Interviewer: The target is a response regulator from Halalkalibacter oceani.

Target sequence: MERILICDDSRFIRSVLKDIFVKLGHTVIDEVSNGAEAIQAYEYYQPSLVTLDLEMPGIDGIRALQLLVTSFPKAKVIIISGNRNKELLFESLRSGAKYYISKPVTEDKIIDAFRKLNISTS

Starting minibinder: NSEEEEEEFQKKMMQMVVKMGKKHGVSEKVVREKLDEIFEEFEDGMTPFLVVLELAKRAPDKKFKNMVKDLMDELADDHFANQ

Designer: All structures here are computed rather than measured, and every effect on binding is a prediction drawn from the modelled interface.

Interviewer: The first candidate changes binder Gln83 to Glu. What does the glutamine touch?

Designer: From its loop, it hydrogen-bonds to target Ser102, backbone included. Predicted binding is about the same after the mutation. Glutamate keeps those bonds, adds a salt bridge to target Arg84 and rests against Ser102 and Lys109. The extra contacts bring no clear gain, perhaps because water competes for the charges, so Gln83 stays.

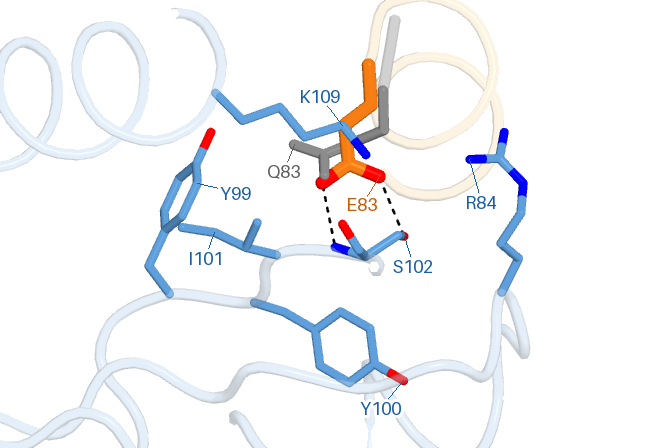
Gln83 to Glu near target Arg84, Ser102 and Lys109, with the old side chain gray, the new one orange and target residues blue. The close-ups each come from a single predicted structure, whose polar contacts are dashed; a bond that most other predictions lack is treated as absent in the text.

Interviewer: What about binder Phe49 to Lys?

Designer: The ring, on helix 3, lies against target Leu89 and Leu93. Lysine is predicted to weaken binding sharply, and no reliable bound arrangement emerges. The likely trouble is placing a charge against leucines, which cannot replace the water it would shed.

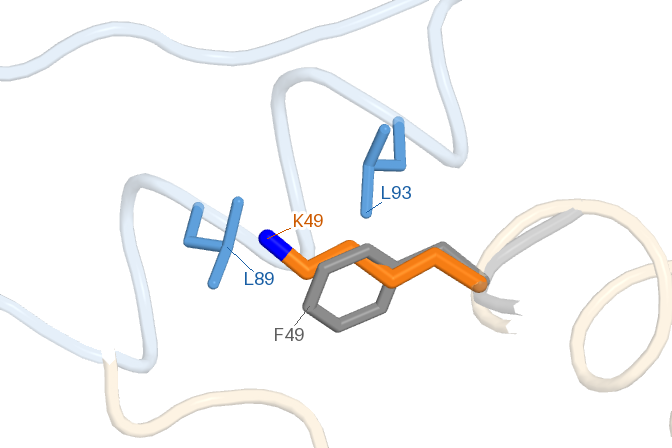
Phe49 to Lys, overlaid on the earlier pose, beside target Leu89 and Leu93.

Interviewer: And Leu50 to Gln, Asp77 to Trp and His79 to Trp together?

Designer: Binder Leu50 grazes target Ala97 and Lys98. On helix 4, Asp77 forms a salt bridge with target Lys86, while His79 leans on Tyr99 and hydrogen-bonds to the Tyr100 backbone. This candidate comes out far behind in the prediction, without a dependable placement. The tryptophans may crowd the interface, but the candidate cannot separate the three effects.

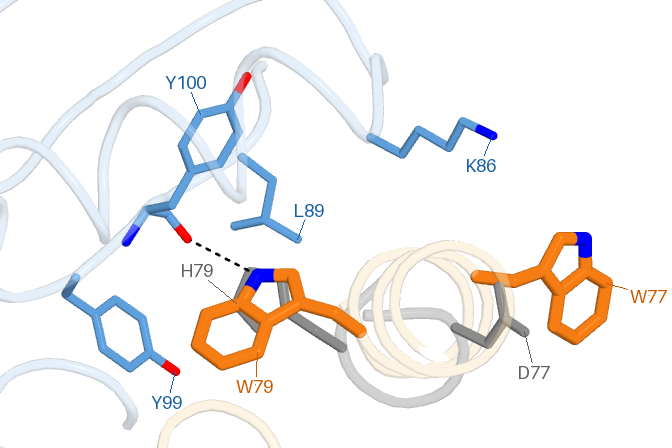
His79 to Trp and Asp77 to Trp, with target Lys86, Tyr99 and Tyr100.

Interviewer: Suppose the binder takes Met72 to Phe, Ala76 to Gly and His79 to Ala.

Designer: Met72 touches target Phe90, Ala76 nestles against Lys86 and Phe90, and His79 holds Tyr99 and Tyr100. Predicted binding is much weaker, and the complex is uncertain. Glycine tends to loosen a helix, and alanine lacks histidine's hydrogen-bonding ring. Either could contribute, as could the new phenylalanine.

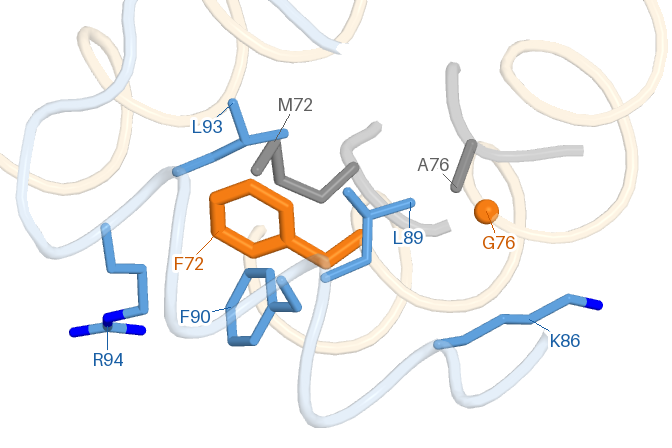
Met72 to Phe and Ala76 to Gly, near target Lys86 and Phe90.

Interviewer: How about Phe49 to Asp, Leu53 to Lys and Met72 to Ile?

Designer: These binder residues cover a hydrophobic patch: Phe49 meets target Leu89 and Leu93, Leu53 meets Leu93, and Met72 meets Phe90. The set is predicted to impair binding severely, leaving no trustworthy pose. Charges facing the leucines are a plausible cause, echoing the lysine at 49, though none of these mutations is isolated.

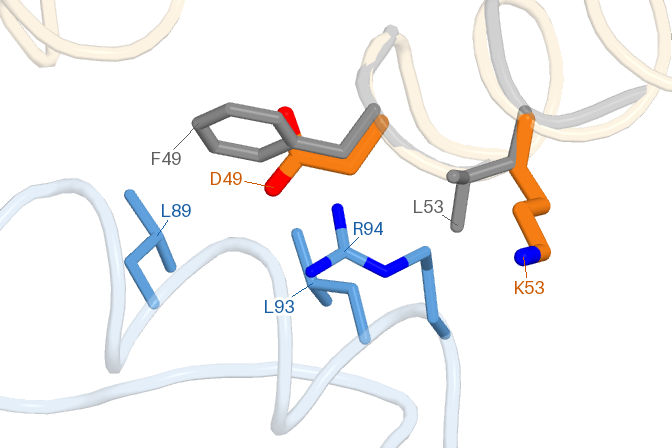
Phe49 to Asp and Leu53 to Lys, overlaid on the earlier pose, with target Leu89, Leu93 and Arg94.

Interviewer: What happens with Leu53 to Lys, Glu54 to Lys and Phe80 to Glu?

Designer: Binder Leu53 touches target Leu93, and Glu54 has no lasting partner. Phe80 sits among target Arg84, Asn85, Lys86, Leu89 and Tyr100, with its backbone hydrogen-bonded to Arg84. Predicted binding is far weaker, with no settled docking. Trading two hydrophobic contact residues for charged ones probably hurts, but their shares are unknown.

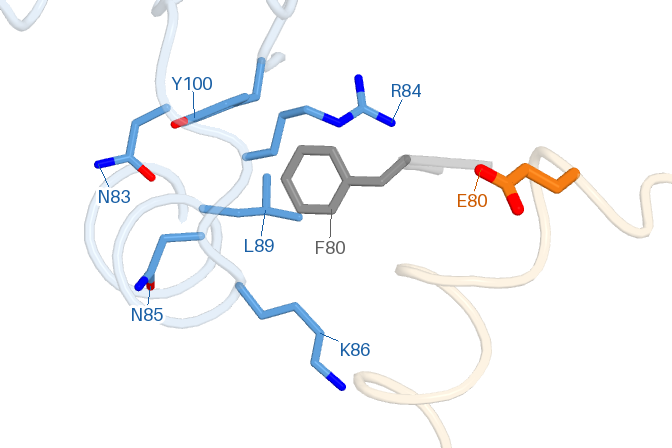
Phe80 to Glu, overlaid on the earlier pose, among target Arg84, Asn85, Lys86, Leu89 and Tyr100.

Interviewer: And binder Asp77 to Glu alone?

Designer: The aspartate pairs with target Lys86. The candidate comes out about level in the prediction. The longer glutamate only brushes Lys86, while binder Phe49 gains contact with target Phe90. That salt bridge appears dispensable, or its loss is offset. The working design keeps Asp77.

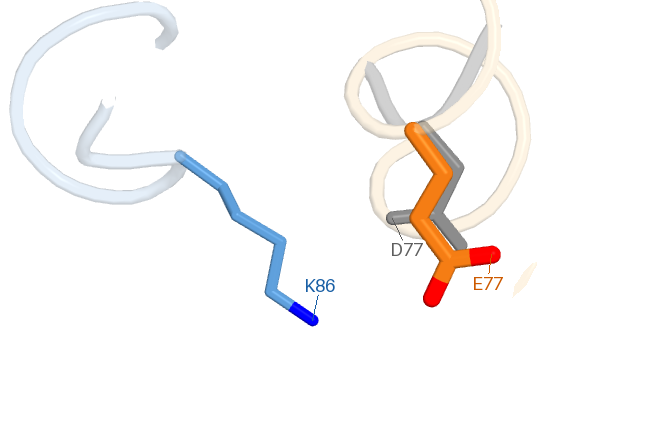
Asp77 to Glu beside target Lys86.

Interviewer: Take Gly45 to Ile, Asp77 to Tyr and Phe80 to Tyr.

Designer: Binder Gly45, in a loop, skims target Leu117 and Asn118. Asp77 pairs with Lys86, and Phe80 occupies the site between Arg84, Leu89 and Tyr100. The combination is predicted to weaken binding greatly, and its position on the target is unresolved. Every replacement is larger, so crowding is possible, and the loop may also miss glycine's flexibility.

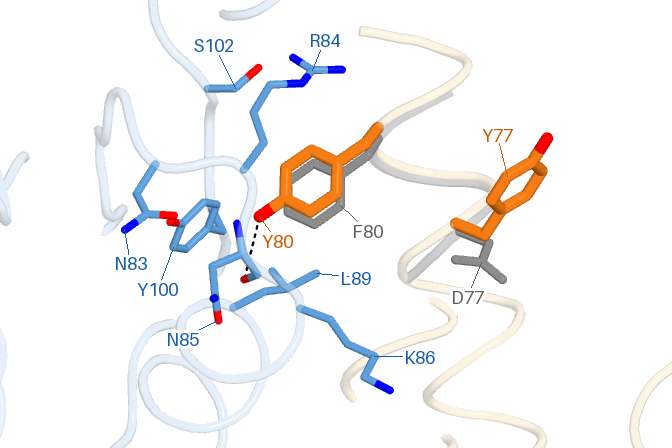
Phe80 to Tyr and Asp77 to Tyr, near target Arg84, Lys86, Leu89 and Tyr100.

Interviewer: What of Leu53 to His, Asp73 to Val and Ala76 to Leu?

Designer: Binder Leu53 contacts target Leu93, Asp73 makes another salt bridge to Lys86, and Ala76 lies against Lys86 and Phe90. This one falls far behind in the prediction and yields no credible complex. Leucine may not fit alanine's space, but the added polarity at 53 and the lost charge at 73 are also suspects.

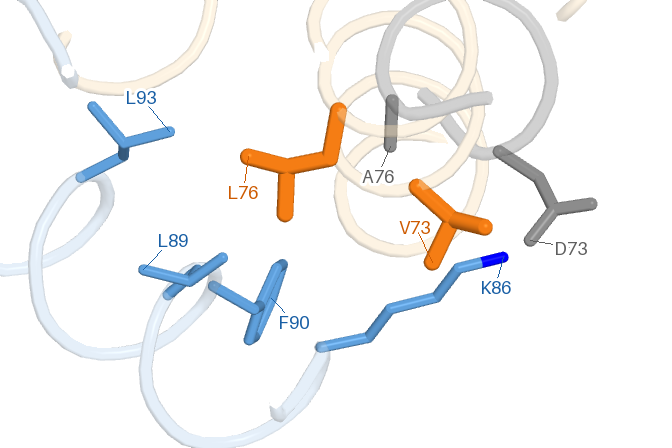
Ala76 to Leu and Asp73 to Val, beside target Lys86 and Phe90.

Interviewer: And Thr47 to Asn, Ala76 to Val and Gln83 to Ser?

Designer: Binder Thr47 rests on target Tyr99 and Lys116 from a loop, Ala76 meets Lys86 and Phe90, and Gln83 bonds to Ser102. Predicted binding is much weaker, with no reliable pose. Branched valine could be awkward in the helix, and serine may be too short to reach Ser102, though the blame cannot be divided.

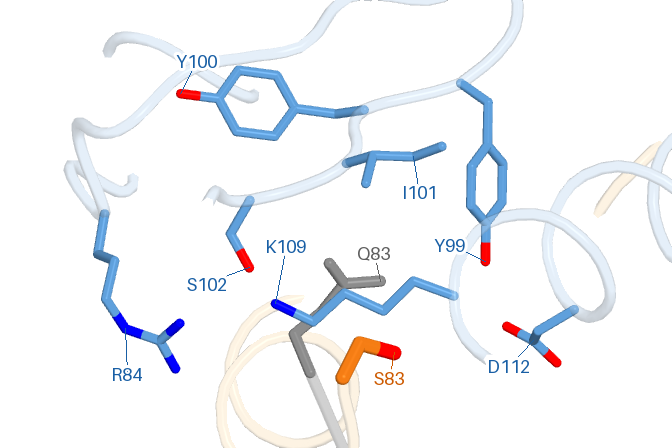
Gln83 to Ser, with target Tyr100, Ile101 and Ser102.

Interviewer: What does binder Ala76 to Glu do by itself?

Designer: Alanine's methyl group tucks against target Lys86 and Phe90. Glutamate is predicted to impair binding severely, and the binder finds no clear placement. A nearby lysine might seem to invite an acid, but the spot probably has little room for one. That fits the leucine and valine candidates, while glycine may have its own cost in helix stability.

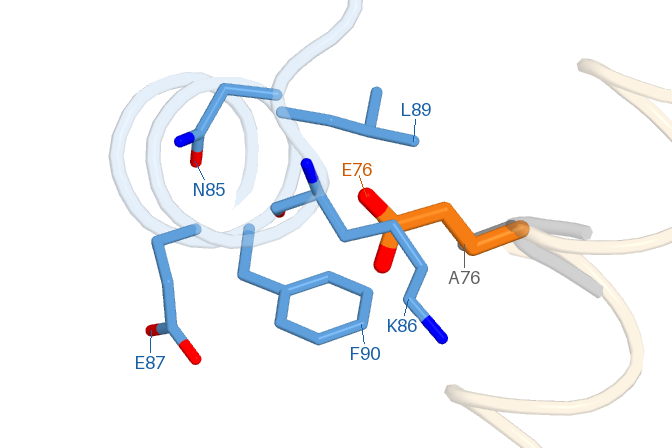
Ala76 to Glu, overlaid on the earlier pose, near target Lys86 and Phe90.

Interviewer: And binder Asp77 to Trp by itself?

Designer: This again replaces a salt-bridge partner of target Lys86. Predicted binding is far weaker, without a convincing complex. Since glutamate loses the bridge at no clear cost, the bulky, uncharged ring is the likelier problem. This mutation could be enough to explain the earlier triple containing it.

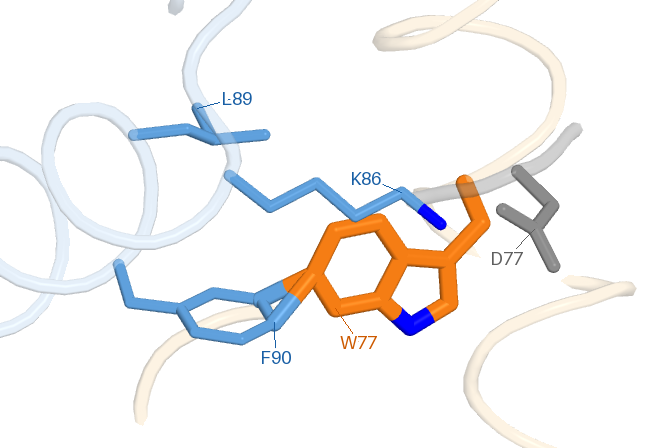
Asp77 to Trp, with target Lys86, Leu89 and Phe90.

Interviewer: What about just Phe80 to Tyr?

Designer: The binder's ring is surrounded by target Arg84, Asn85, Lys86, Leu89 and Tyr100. Tyrosine comes out behind in the prediction. It keeps those contacts and the backbone bond to Arg84, adds a hydrogen bond to the Asn85 backbone, and binder Phe49 picks up target Phe90. The contacts don't explain the decline, although partly burying a hydroxyl may cost more than its bond returns.

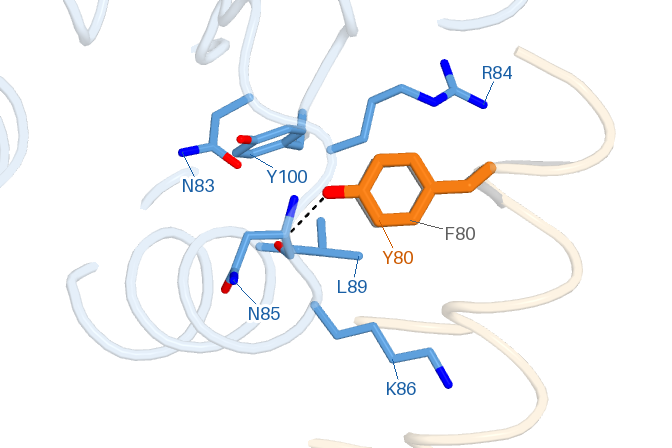
Phe80 to Tyr among target Arg84, Asn85, Lys86, Leu89 and Tyr100.

Interviewer: How about binder Val52 to Ser?

Designer: This helix 3 valine has no consistent contact with the target. The mutation is predicted to strengthen binding, so it enters the working design. Serine only grazes target Phe90, too little to account for the gain. A smaller side chain may let neighboring residues settle differently.

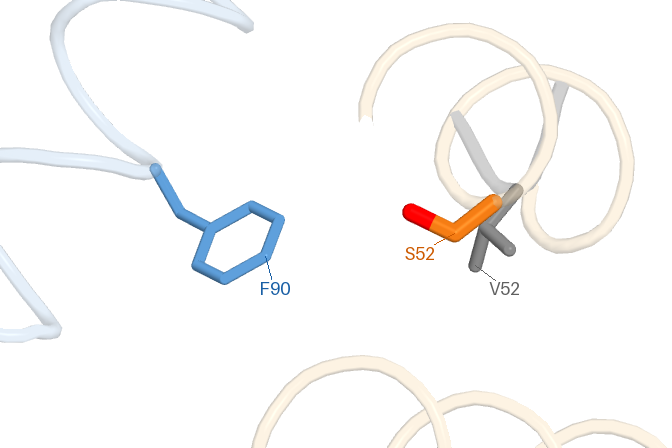
Val52 to Ser near target Phe90.

Interviewer: On that background, what about Phe49 to Ala, Met72 to Glu and Leu75 to Val?

Designer: Binder Phe49 now touches target Leu89, Phe90 and Leu93. Met72 touches Phe90, and Leu75 has no regular target partner. The candidate comes out ahead in the prediction, and all three mutations join the working design. Ala49 and Glu72 both contact Phe90, Val75 brushes it, and binder Leu50 gains Leu93. Target Lys86 loses its bridge to Asp77 and its contact with Phe80.

Trimming side chains may let the surfaces fit differently, though no single mutation can take the credit. Evidently the ring at 49 is replaceable in this setting, which suggests that charge is what troubles the lysine and aspartate versions.

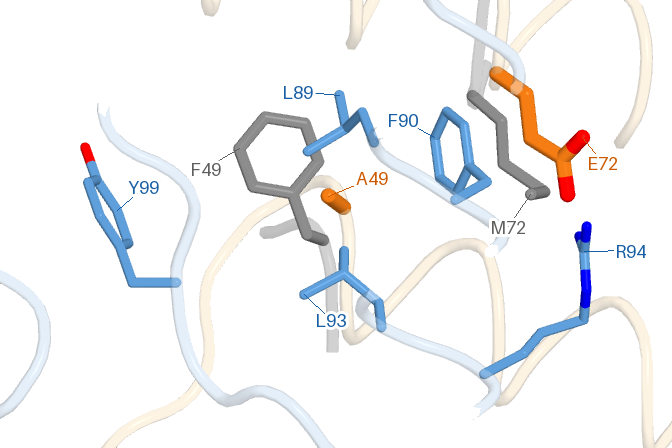
Phe49 to Ala and Met72 to Glu, with target Leu89, Phe90 and Leu93.

Interviewer: And binder Gln83 to Thr?

Designer: In the working design, glutamine hydrogen-bonds to the backbones of target Tyr100 and Ser102 and to Ser102's side chain, and also touches Ile101 and Lys109. Predicted binding is weaker with threonine, so Gln83 remains. The bonds vanish, leaving faint contact with Arg84, Ser102 and Lys109. Reach seems to matter, since glutamate matches glutamine's length and is tolerated.

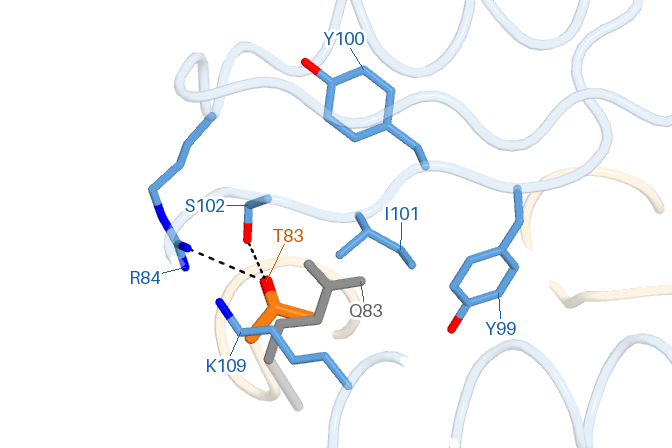
Gln83 to Thr near target Tyr100, Ser102 and Lys109.

Interviewer: What about binder Leu53 to Val?

Designer: The leucine now lies against target Phe90, Leu93 and Arg94. Valine is predicted to improve binding and is carried forward. It keeps the same partners, while target Lys86 lets go of binder Asp73 and regains its salt bridge with Asp77. Valine stays hydrophobic, unlike the lysine and histidine seen here earlier, and its smaller size may allow a snugger fit.

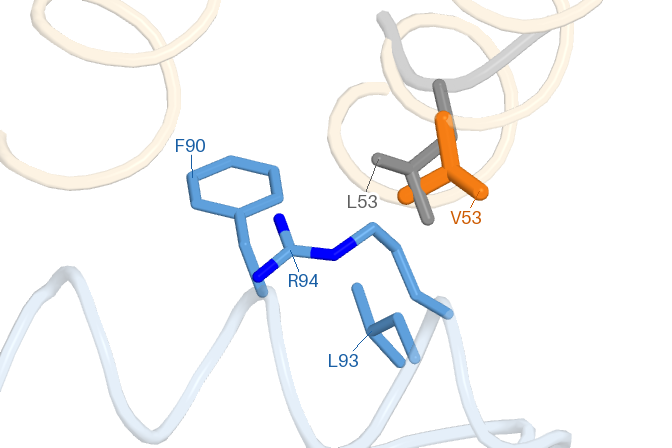
Leu53 to Val against target Phe90, Leu93 and Arg94.

Interviewer: And Ser52 to Thr, Glu72 to Ala and Phe80 to His?

Designer: Binder Ser52 skims target Phe90, Glu72 rests against it, and Phe80 contacts Arg84, Asn85, Leu89 and Tyr100. Together the mutations are predicted to weaken binding drastically, with no dependable pose, and none is kept. A more polar ring at 80 would fit the tyrosine result, but the changes around Phe90 could matter too.

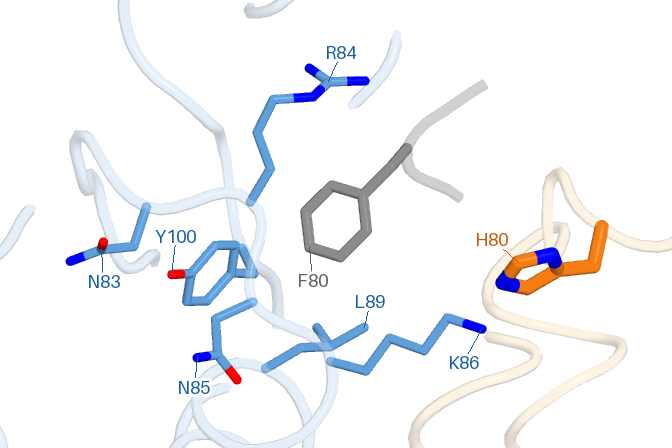
Phe80 to His, overlaid on the earlier pose, among target Arg84, Asn85, Leu89 and Tyr100.

Interviewer: Which design is best overall?

Designer: The one carrying Phe49 to Ala, Val52 to Ser, Leu53 to Val, Met72 to Glu and Leu75 to Val. Its predicted binding is far stronger than the starting design's, and its interface is modelled with confidence.

Final sequence: NSEEEEEEFQKKMMQMVVKMGKKHGVSEKVVREKLDEIFEEFEDGMTPALVSVELAKRAPDKKFKNMVKDLEDEVADDHFANQ

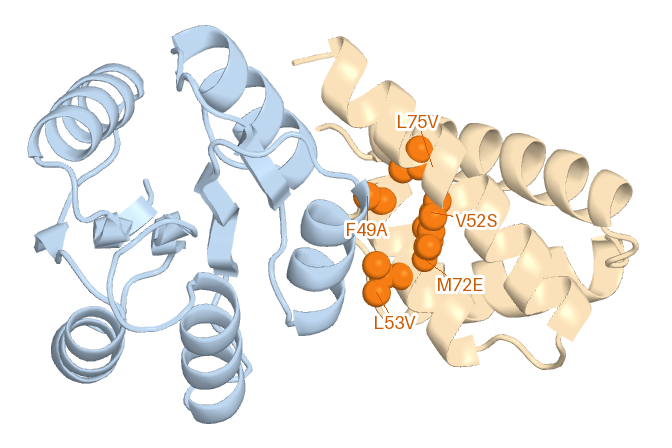
The final complex, with the target pale blue, the binder pale orange and side chains that differ from the start as orange spheres.

Interviewer: So what does this target want from a binder?

Designer: The predictions favor compact, nonpolar cover for target Phe90 and Leu93, supplied by binder Ala49, Leu50 and Val53. Glu72 also lies against Phe90, with Ser52 and Val75 as reduced side chains nearby, although the mutations at 49, 72 and 75 are supported only as a group.

Along helix 4, they favor a small alanine at 76, an acid at 77 near target Lys86, and phenylalanine at 80 against Arg84, Asn85, Leu89 and Tyr100. Binder His79 and Gln83 hydrogen-bond to the target's strand at Tyr100 and Ser102, and position 83 appears to need a long polar side chain. Binder Thr47 contacts target Tyr99 and Lys116, and Asn1 bonds to Asn118, but neither is varied alone.

The predictions argue against charges facing the leucines, a large or charged residue at 76, a bulky ring at 77, added polarity at 80 and a short side chain at 83. Fit appears to count for more here than an extra hydrogen bond or salt bridge.